# Mutations in an antibody Fv modelled against the XerC core-binding domain

The target was the core-binding domain of the tyrosine recombinase XerC from Chlamydia caviae.

Target sequence: MISAFYAFLDYLKNIKTASPHTLRNYCIDLNSFKSFLEKQGELSPSSPICLLTKERKETELPFSLFTKDSVRLYVLELMQENKAKRTIKRRLSAIKSFSQYCI

Starting Fv (heavy and light residues are prefixed H: and L: and numbered sequentially along each chain): VH: QVQLVQSGAEVKKPGSSVKVSCKASGYIFYLFNISWVRQAPGQGLEYLGIIDPKDGETNYNEKFKGRVTITADKSTSTAYMELSSLRSEDTAVYYCARGAMILSITGASIKVWGQGTMVTVSS VL: DVVMTQSPLSLPVTLGQPASISCRSSQSLLDSDGNNYLYWFQQRPGQSPRRLIYKASNRDSGVPDRFSGSGSGTDFTLKISRVEAEDVGVYYCMQSLQLPPTFGQGTKLEIK

Predicted structure:
Amino acid sequence: MISAFYAFLDYLKNIKTASPHTLRNYCIDLNSFKSFLEKQGELSPSSPICLLTKERKETELPFSLFTKDSVRLYVLELMQENKAKRTIKRRLSAIKSFSQYCI
Amino acid sequence: QVQLVQSGAEVKKPGSSVKVSCKASGYIFYLFNISWVRQAPGQGLEYLGIIDPKDGETNYNEKFKGRVTITADKSTSTAYMELSSLRSEDTAVYYCARGAMILSITGASIKVWGQGTMVTVSS
Amino acid sequence: DVVMTQSPLSLPVTLGQPASISCRSSQSLLDSDGNNYLYWFQQRPGQSPRRLIYKASNRDSGVPDRFSGSGSGTDFTLKISRVEAEDVGVYYCMQSLQLPPTFGQGTKLEIK
């Protein structure tokens, strides 16, 4: 799954010519979801996704953790942490865009 | 606010059965396995078995030789453990517990514990 | 079944001093995924167990940073850098790599 995150960000940068601000927001939002999945699956925490890093280390984050139900649980957790509705919507939008890219 | 709330204490005679309930709240019930563990008075922890509530798949500790049955009801977010042919050595506190989000029943973790249910088996 | 052996079984400690608990398994707990399926639990008197460490070295949220886990394969350690009064209880290791999951005998930590 980590390589797919990088492929999506490269696609946004090189094909869609997304602004640096847009890319930073996607990185923040996708890294939040990545950390959530690592926590819920009890995987060892890995380095944040960063496009500036020349070495893109693979970590074990299986696509089997990426389900509609895991996204529902993510939203429930964000609400329990009192995250602003705007923040939750932005994070969901980033996940939906990533999911669409992977299809 | 993940919570596992178990049914109350029970006193049973040898040869009878006991069924302990474990009601889950604060999360999506079928995304996580439920394990059952017991602790005899003054003793350590002993694993009974596990259920995947999504499909009802179970795995049991062979020590109990078909005396244990674990079930789950998704509509009520409740897991159950039934122990039959009770003996005095089955006197223990029985815990339900939840671990990581489901990948399989093998390698399952334990993190969140119920409050425990004391089962006393006496003649 | 995988046998889990804890040492010591009784651990009297002076407040503010370090404590160390050993757990050894009869089989390697290191899987092909690079993880050690070894867990540490604390049980305070009259309470349910509480998880401290998952997969040998990862501290759960809300667990004080004075708790740390280490080790790999068959030999694991839980360390408390400075023991506090609230740390009194019984500590268990558990493996989940092989079915059934099995626990160590427990280590009773007491303030002397």
């Amino acid at each position: 799954m980590i390589s797919a995150f990088y492929a999506f960000l490269d696609y946004l940068k090189n094909i869609k010519t997304a602004s640096p601000h847009t890319l930073r927001n996607y990185c923040i939002d996708l890294n939040s979801f990545k950390s959530f999945l690592e926590k819920q699956g009890e995987l060892s925490p890995s380095s944040p996704i960063c496009l500036l890093t020349k070495e893109r280390k693979e970590t074990e984050l299986p696509f089997s953790l990426f389900t509609k139900d895991s996204v529902r649980l993510y939203v429930l957790e964000l609400m329990q942490e009192n995250k602003a509705k705007r923040t939750i919507k932005r994070r969901l939008s980033a996940i939906k865009s990533f999911s669409q890219y992977c299809i | 606010q993940v919570q596992l709330v178990q049914s109350g204490a029970e006193v049973k005679k040898p040869g009878s059965s006991v069924k302990v309930s474990c009601k889950a709240s604060g999360y999506i019930f079928y995304l996580f396995n439920i394990s059952w563990v017991r602790q005899a008075p003054g003793q350590g922890l002993e694993y009974l078995g596990i259920i995947d509530p999504k499909d009802g798949e179970t795995n049991y500790n062979e020590k109990f030789k078909g005396r244990v049955t674990i079930t789950a009801d998704k509509s009520t977010s409740t897991a159950y453990m039934e122990l039959s042919s009770l003996r005095s050595e089955d006197t223990a506190v029985y815990y339900c517990a939840r671990g990581a989000m489901i990948l399989s029943i093998t390698g399952a973790s334990i993190k969140v514990w119920g409050q425990g249910t004391m089962v006393t088996v006496s003649s | 079944d995988v046998v889990m052996t804890q040492s010591p079984l009784s651990l009297p400690v002076t407040l503010g001093q370090p404590a160390s608990i050993s757990c050894r398994s009869s089989q390697s707990l290191l899987d092909s995924d690079g993880n050690n399926y070894l867990y540490w639990f604390q049980q305070r008197p009259g309470q349910s167990p509480r998880r401290l460490i998952y997969k040998a070295s990862n501290r759960d949220s809300g667990v004080p940073d004075r708790f740390s886990g280490s080790g790999s394969g068959t030999d694991f350690t839980l360390k408390i850098s400075r023991v506090e009064a609230e740390d009194v209880g019984v500590y268990y290791c558990m493996q989940s790599l092989q079915l059934p999951p099995t626990f160590g005998q427990g280590t009773k930590l007491e303030i002397k």

All structures and binding outcomes described here were predicted by computation, not measured.

## L:L97T

The first mutation replaced L:L97, a CDR-L3 leucine with no persistent target contact, with the smaller, polar threonine. Predicted binding improved slightly, and the mutant became the template, the design on which further mutations were made. The threonine did not engage the target either, so the contacts did not explain the gain.

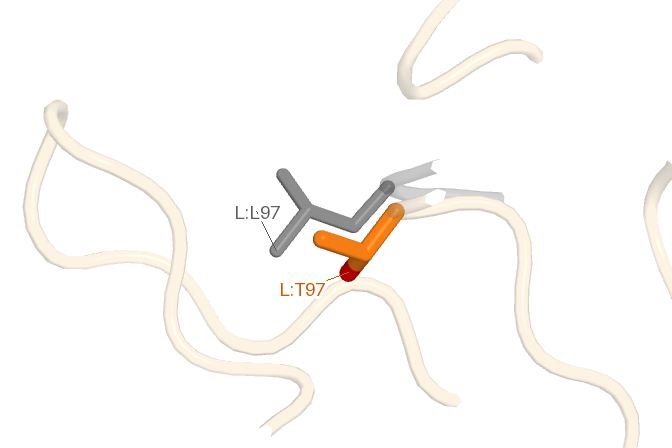
L:L97T, with the old side chain in gray and the new in orange; target residues, blue in close-ups, are too distant to appear here. Each close-up shows one of several predicted models, with close polar atoms joined by dashes; only those that persist from model to model count as bonds in the text.

## H:I28W

In CDR-H1, H:I28 lay against R72 and L73 on a target helix. Changing it to tryptophan sent computed binding sharply down, and the template was kept. The mutant could not be placed reliably on the target, so its contacts were unknown. The indole ring may have been too bulky for the space isoleucine occupied.

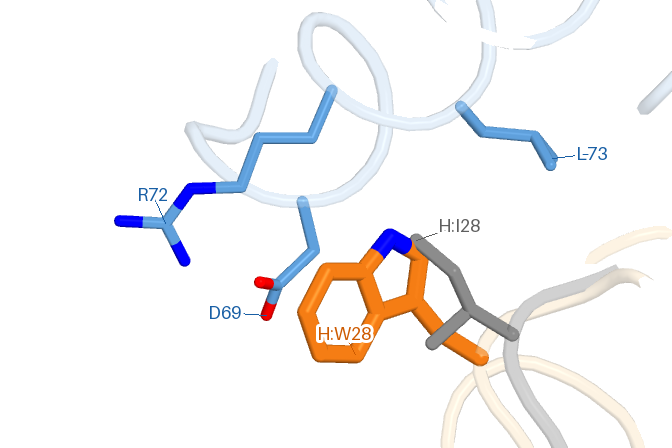
H:I28W beside target D69, R72 and L73.

## H:L31G

H:L31, which rested on target D69 and L73, was mutated to glycine. The modelled interaction became far weaker, and leucine was retained. No dependable arrangement of the complex emerged. Removing the side chain probably left L73 less covered, and glycine may also have loosened CDR-H1.

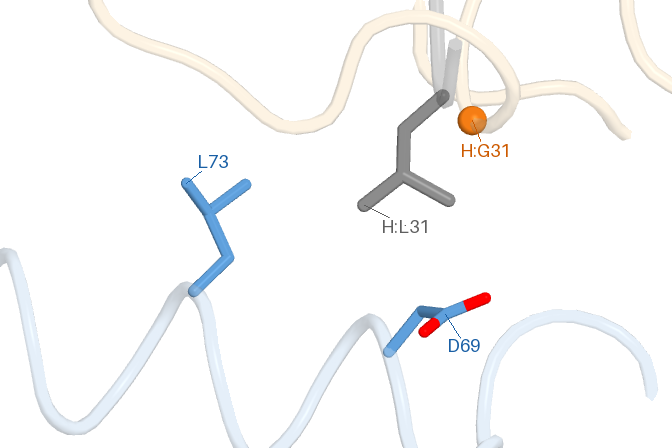
H:L31G with target D69 and L73.

## H:L31P

The same leucine, in contact with target D69 and L73, was next exchanged for proline. This was predicted to impair binding severely and was discarded. Again the position of the Fv was uncertain. Proline restricts the backbone whereas glycine frees it, so the simplest explanation for both results was that neither could match the reach of leucine's nonpolar side chain.

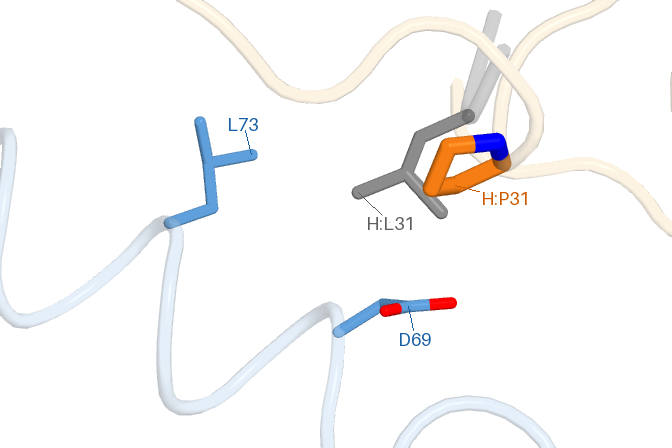
H:L31P with target D69 and L73.

## L:Y54V

Valine replaced the framework residue L:Y54, which leaned against E42 in a target loop. Predicted binding was reduced, so the tyrosine stayed. Valine still touched E42, and L:N58 gained a hydrogen bond to target S44, but H:Y30 lost its packing against target D69. A short, branched side chain may have supported the loop less well than a broad ring, letting the Fv shift.

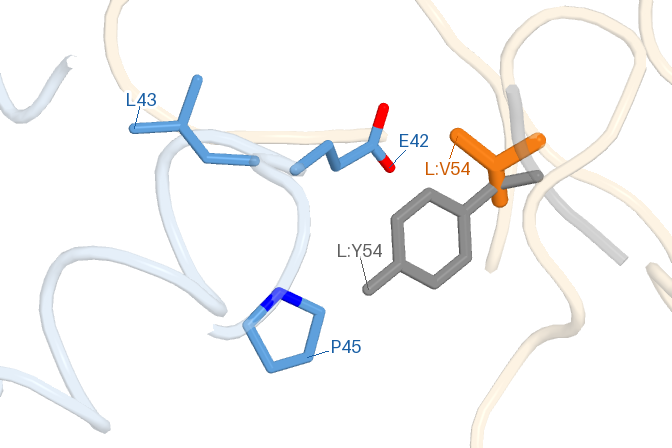
L:Y54V near target E42, L43 and P45.

## H:I102G

H:I102 in CDR-H3 made contact with target L65 and was changed to glycine. Computed binding went up, and this mutant became the template. The glycine only grazed L65, so added contact could not account for the result. Possibly the isoleucine had crowded the interface, or glycine allowed CDR-H3 a more relaxed conformation.

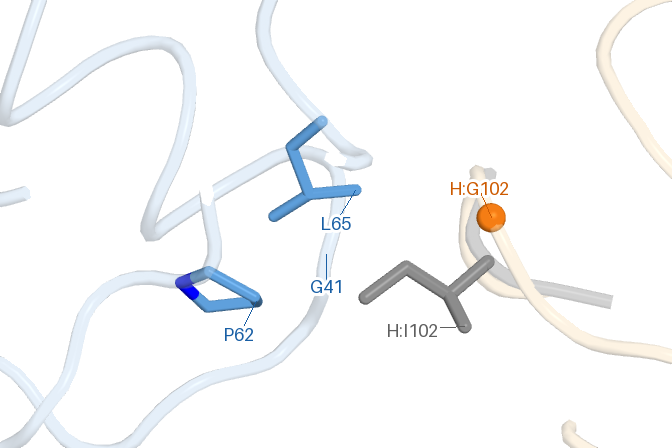
H:I102G with target G41, P62 and L65.

## H:G107H

Further along CDR-H3, histidine was introduced at H:G107, which had no regular partner on the target. The modelled interaction grew slightly stronger, and the mutation was carried forward. The histidine also lacked a lasting target contact, leaving the gain unexplained, although an effect on loop shape was conceivable.

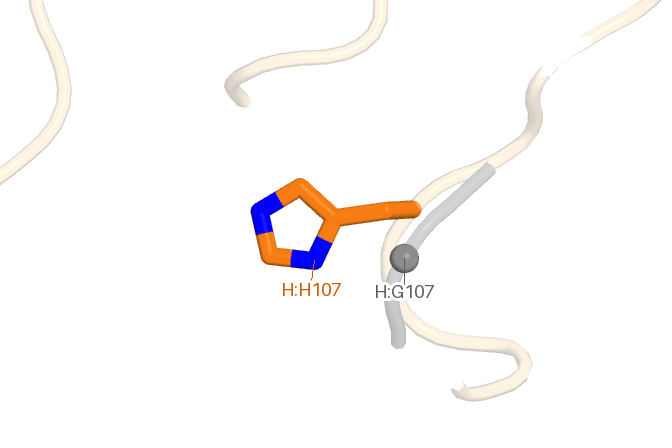
H:G107H, with no target residue near enough to be shown.

## L:Y54H

L:Y54, lying against target E42, was this time mutated to histidine. The change was expected to reduce affinity and was not adopted. Histidine scarcely reached E42. Elsewhere, H:M101 gained contact with target L65, while a hydrogen bond from the H:G26 backbone to target Q80 disappeared. Together with the valine mutant, this suggested that the position needed tyrosine's size, since a smaller aromatic ring did not suffice.

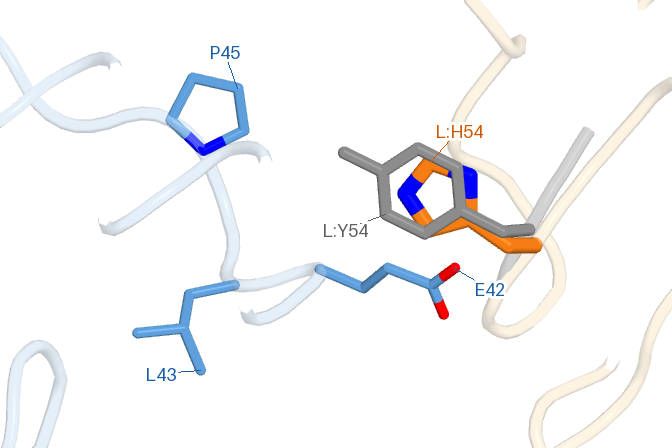
L:Y54H near target E42, L43 and P45.

## L:N58Y

L:N58 in CDR-L2, which only brushed target S44 and P45, was replaced by tyrosine. Predicted binding was essentially unchanged, and the template kept its asparagine. The tyrosine nevertheless settled against both residues and hydrogen-bonded to S44. These contacts may have merely repaid the cost of displacing water and immobilizing a large side chain.

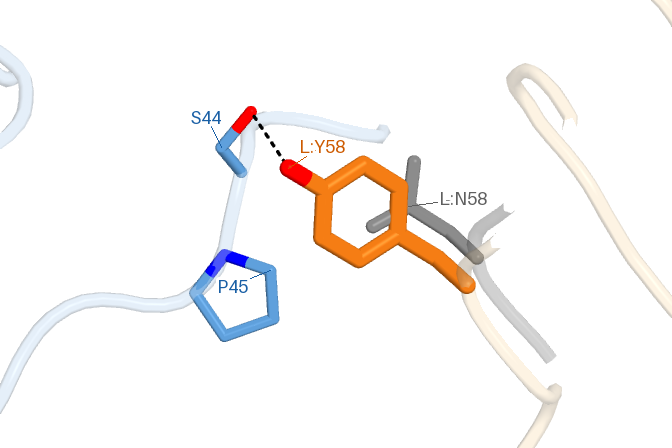
L:N58Y beside target S44 and P45.

## H:Y30H

H:Y30 formed hydrogen bonds to target D69 and R72 and also pressed against D69. With histidine in its place, computed binding rose slightly, giving a new template. Of those contacts, histidine kept only the hydrogen bond to D69. H:M101 gained contact with target L65, and the H:G26 backbone lost its bond to target Q80. A compact donor may have suited the aspartate while letting the neighboring loops settle differently.

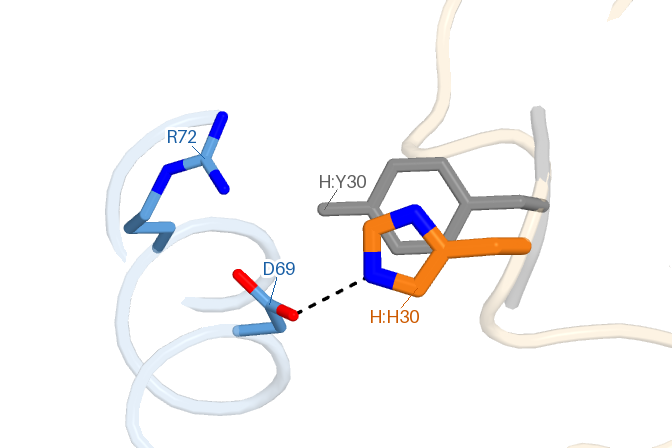
H:Y30H with target D69 and R72.

## H:M101Y

Tyrosine was substituted for H:M101 of CDR-H3, which sat against target Q40, L65 and S70 and shared a backbone-to-backbone hydrogen bond with Q40. The modelled interaction stayed about as strong, and methionine was retained. Tyrosine preserved all these contacts and added hydrogen bonds to target T67 and the L65 backbone. The backbones of H:Q1 and H:G26 also bonded to target Q80. The new bonds may have only offset the cost of fitting a rigid ring where a flexible chain had been.

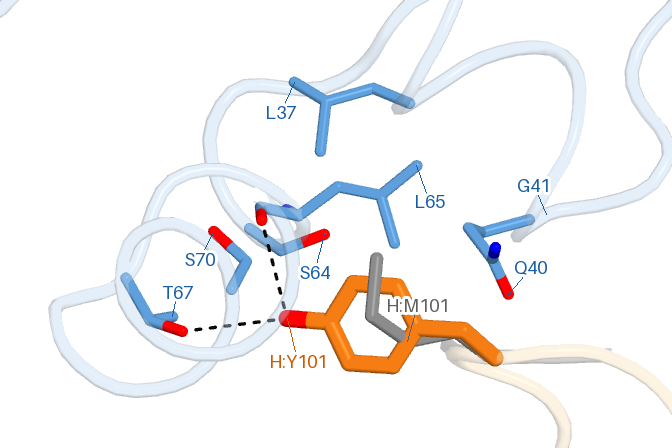
H:M101Y among target residues including Q40, L65, T67 and S70.

## L:Y39R

In CDR-L1, L:Y39 made only glancing contact with target E42 and was mutated to arginine. Expected affinity hardly moved, so the template stood. Arginine formed a salt bridge with E42, L:R51 gained packing against that glutamate, and L:Y54 bonded to the backbone of target L43. However, H:M101 lost contact with target L65. Because L:R51 already paired with E42, another positive charge probably had little to add.

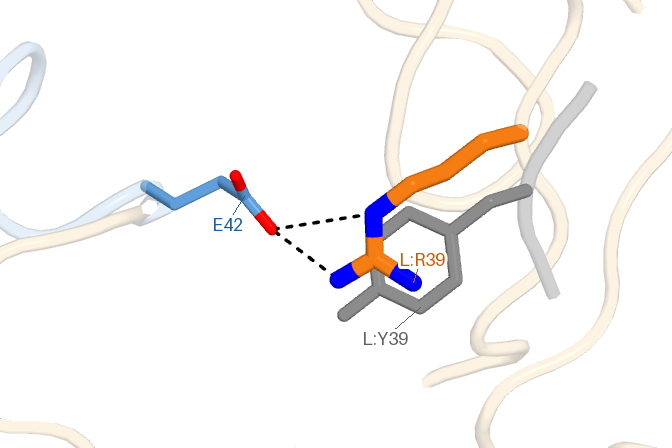
L:Y39R beside target E42.

## H:M101F

H:M101, nestled among target Q40, L65 and S70, was then changed to phenylalanine. Computed binding went down, and the mutant was set aside. The ring kept those contacts, and the backbone bond to Q40 survived. H:G26 regained its bond to target Q80, but H:H30 lost its hydrogen bond to target D69 and H:L31 lost its packing against target L73. A ring here may have disturbed CDR-H1 when it lacked the hydroxyl that could anchor tyrosine.

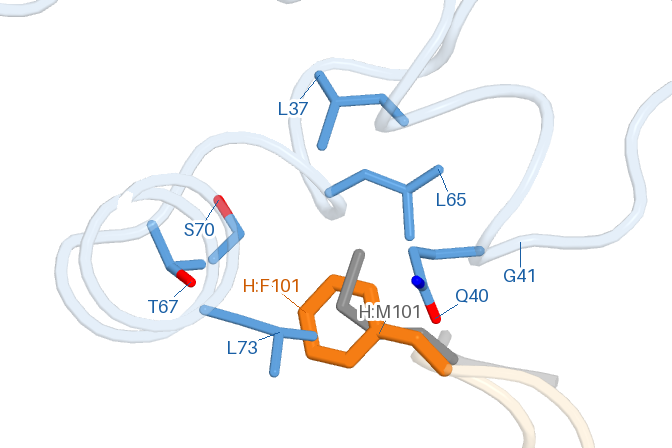
H:M101F among target residues including Q40, L65, S70 and L73.

## H:Y27V

Valine replaced H:Y27, a CDR-H1 residue that lightly touched target L73 and L76. Predicted binding was greatly reduced, and the tyrosine was kept. Valine grazed only L73, H:A100 lost contact with target G41, and L:S61 gained a hydrogen bond to target K39. These modest changes did not explain so large an effect. The tyrosine may have braced CDR-H1, positioning its neighbors against the helix.

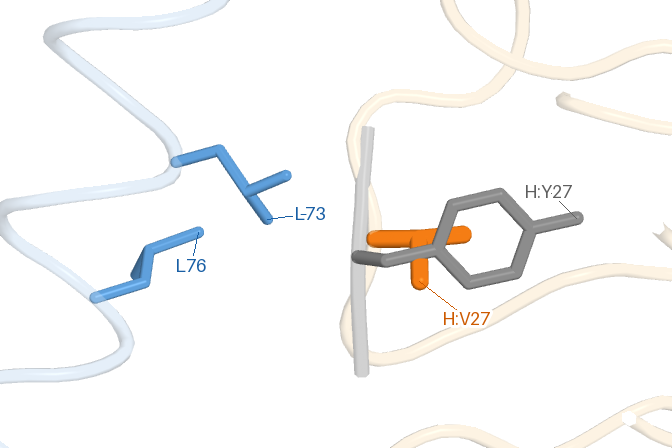
H:Y27V near target L73 and L76.

## The combined mutant: L:L97T, H:I102G, H:G107H and H:Y30H

The best design carried these four mutations. Its predicted binding was greatly improved over that of the starting Fv, and its interface was modelled with moderate confidence.

Final sequences: VH: QVQLVQSGAEVKKPGSSVKVSCKASGYIFHLFNISWVRQAPGQGLEYLGIIDPKDGETNYNEKFKGRVTITADKSTSTAYMELSSLRSEDTAVYYCARGAMGLSITHASIKVWGQGTMVTVSS VL: DVVMTQSPLSLPVTLGQPASISCRSSQSLLDSDGNNYLYWFQQRPGQSPRRLIYKASNRDSGVPDRFSGSGSGTDFTLKISRVEAEDVGVYYCMQSTQLPPTFGQGTKLEIK

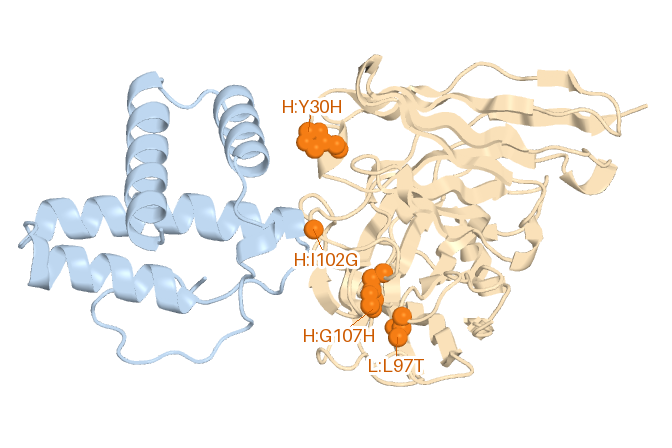
The whole final complex, with the target in pale blue, the binder in pale orange and side chains that differ from the start as orange spheres.

## What the predictions favored

Against the target helix bearing D69, R72 and L73, the predictions favored nonpolar side chains at H:I28 and H:L31, alongside the untested H:F32, and a hydrogen-bond donor for D69, with H:H30 slightly ahead of tyrosine. H:Y27 was worth preserving despite its faint contacts.

In CDR-H3, H:A100 covered target G41 and E42, while H:M101 bonded to the Q40 backbone and reached L65 and S70. Flexible methionine and hydroxyl-bearing tyrosine served about equally there, and glycine was preferred to isoleucine at the next position.

Target E42 was held by the positive charge of L:R51, the large ring of L:Y54, a hydrogen bond from H:S109 and another from L:K55 to its backbone. Extra contacts with this loop, through L:Y39R or L:N58Y, brought no predicted benefit.

The predictions argued most strongly against tryptophan at H:I28, glycine or proline at H:L31 and valine at H:Y27. They also disfavored phenylalanine at H:M101 and smaller side chains at L:Y54.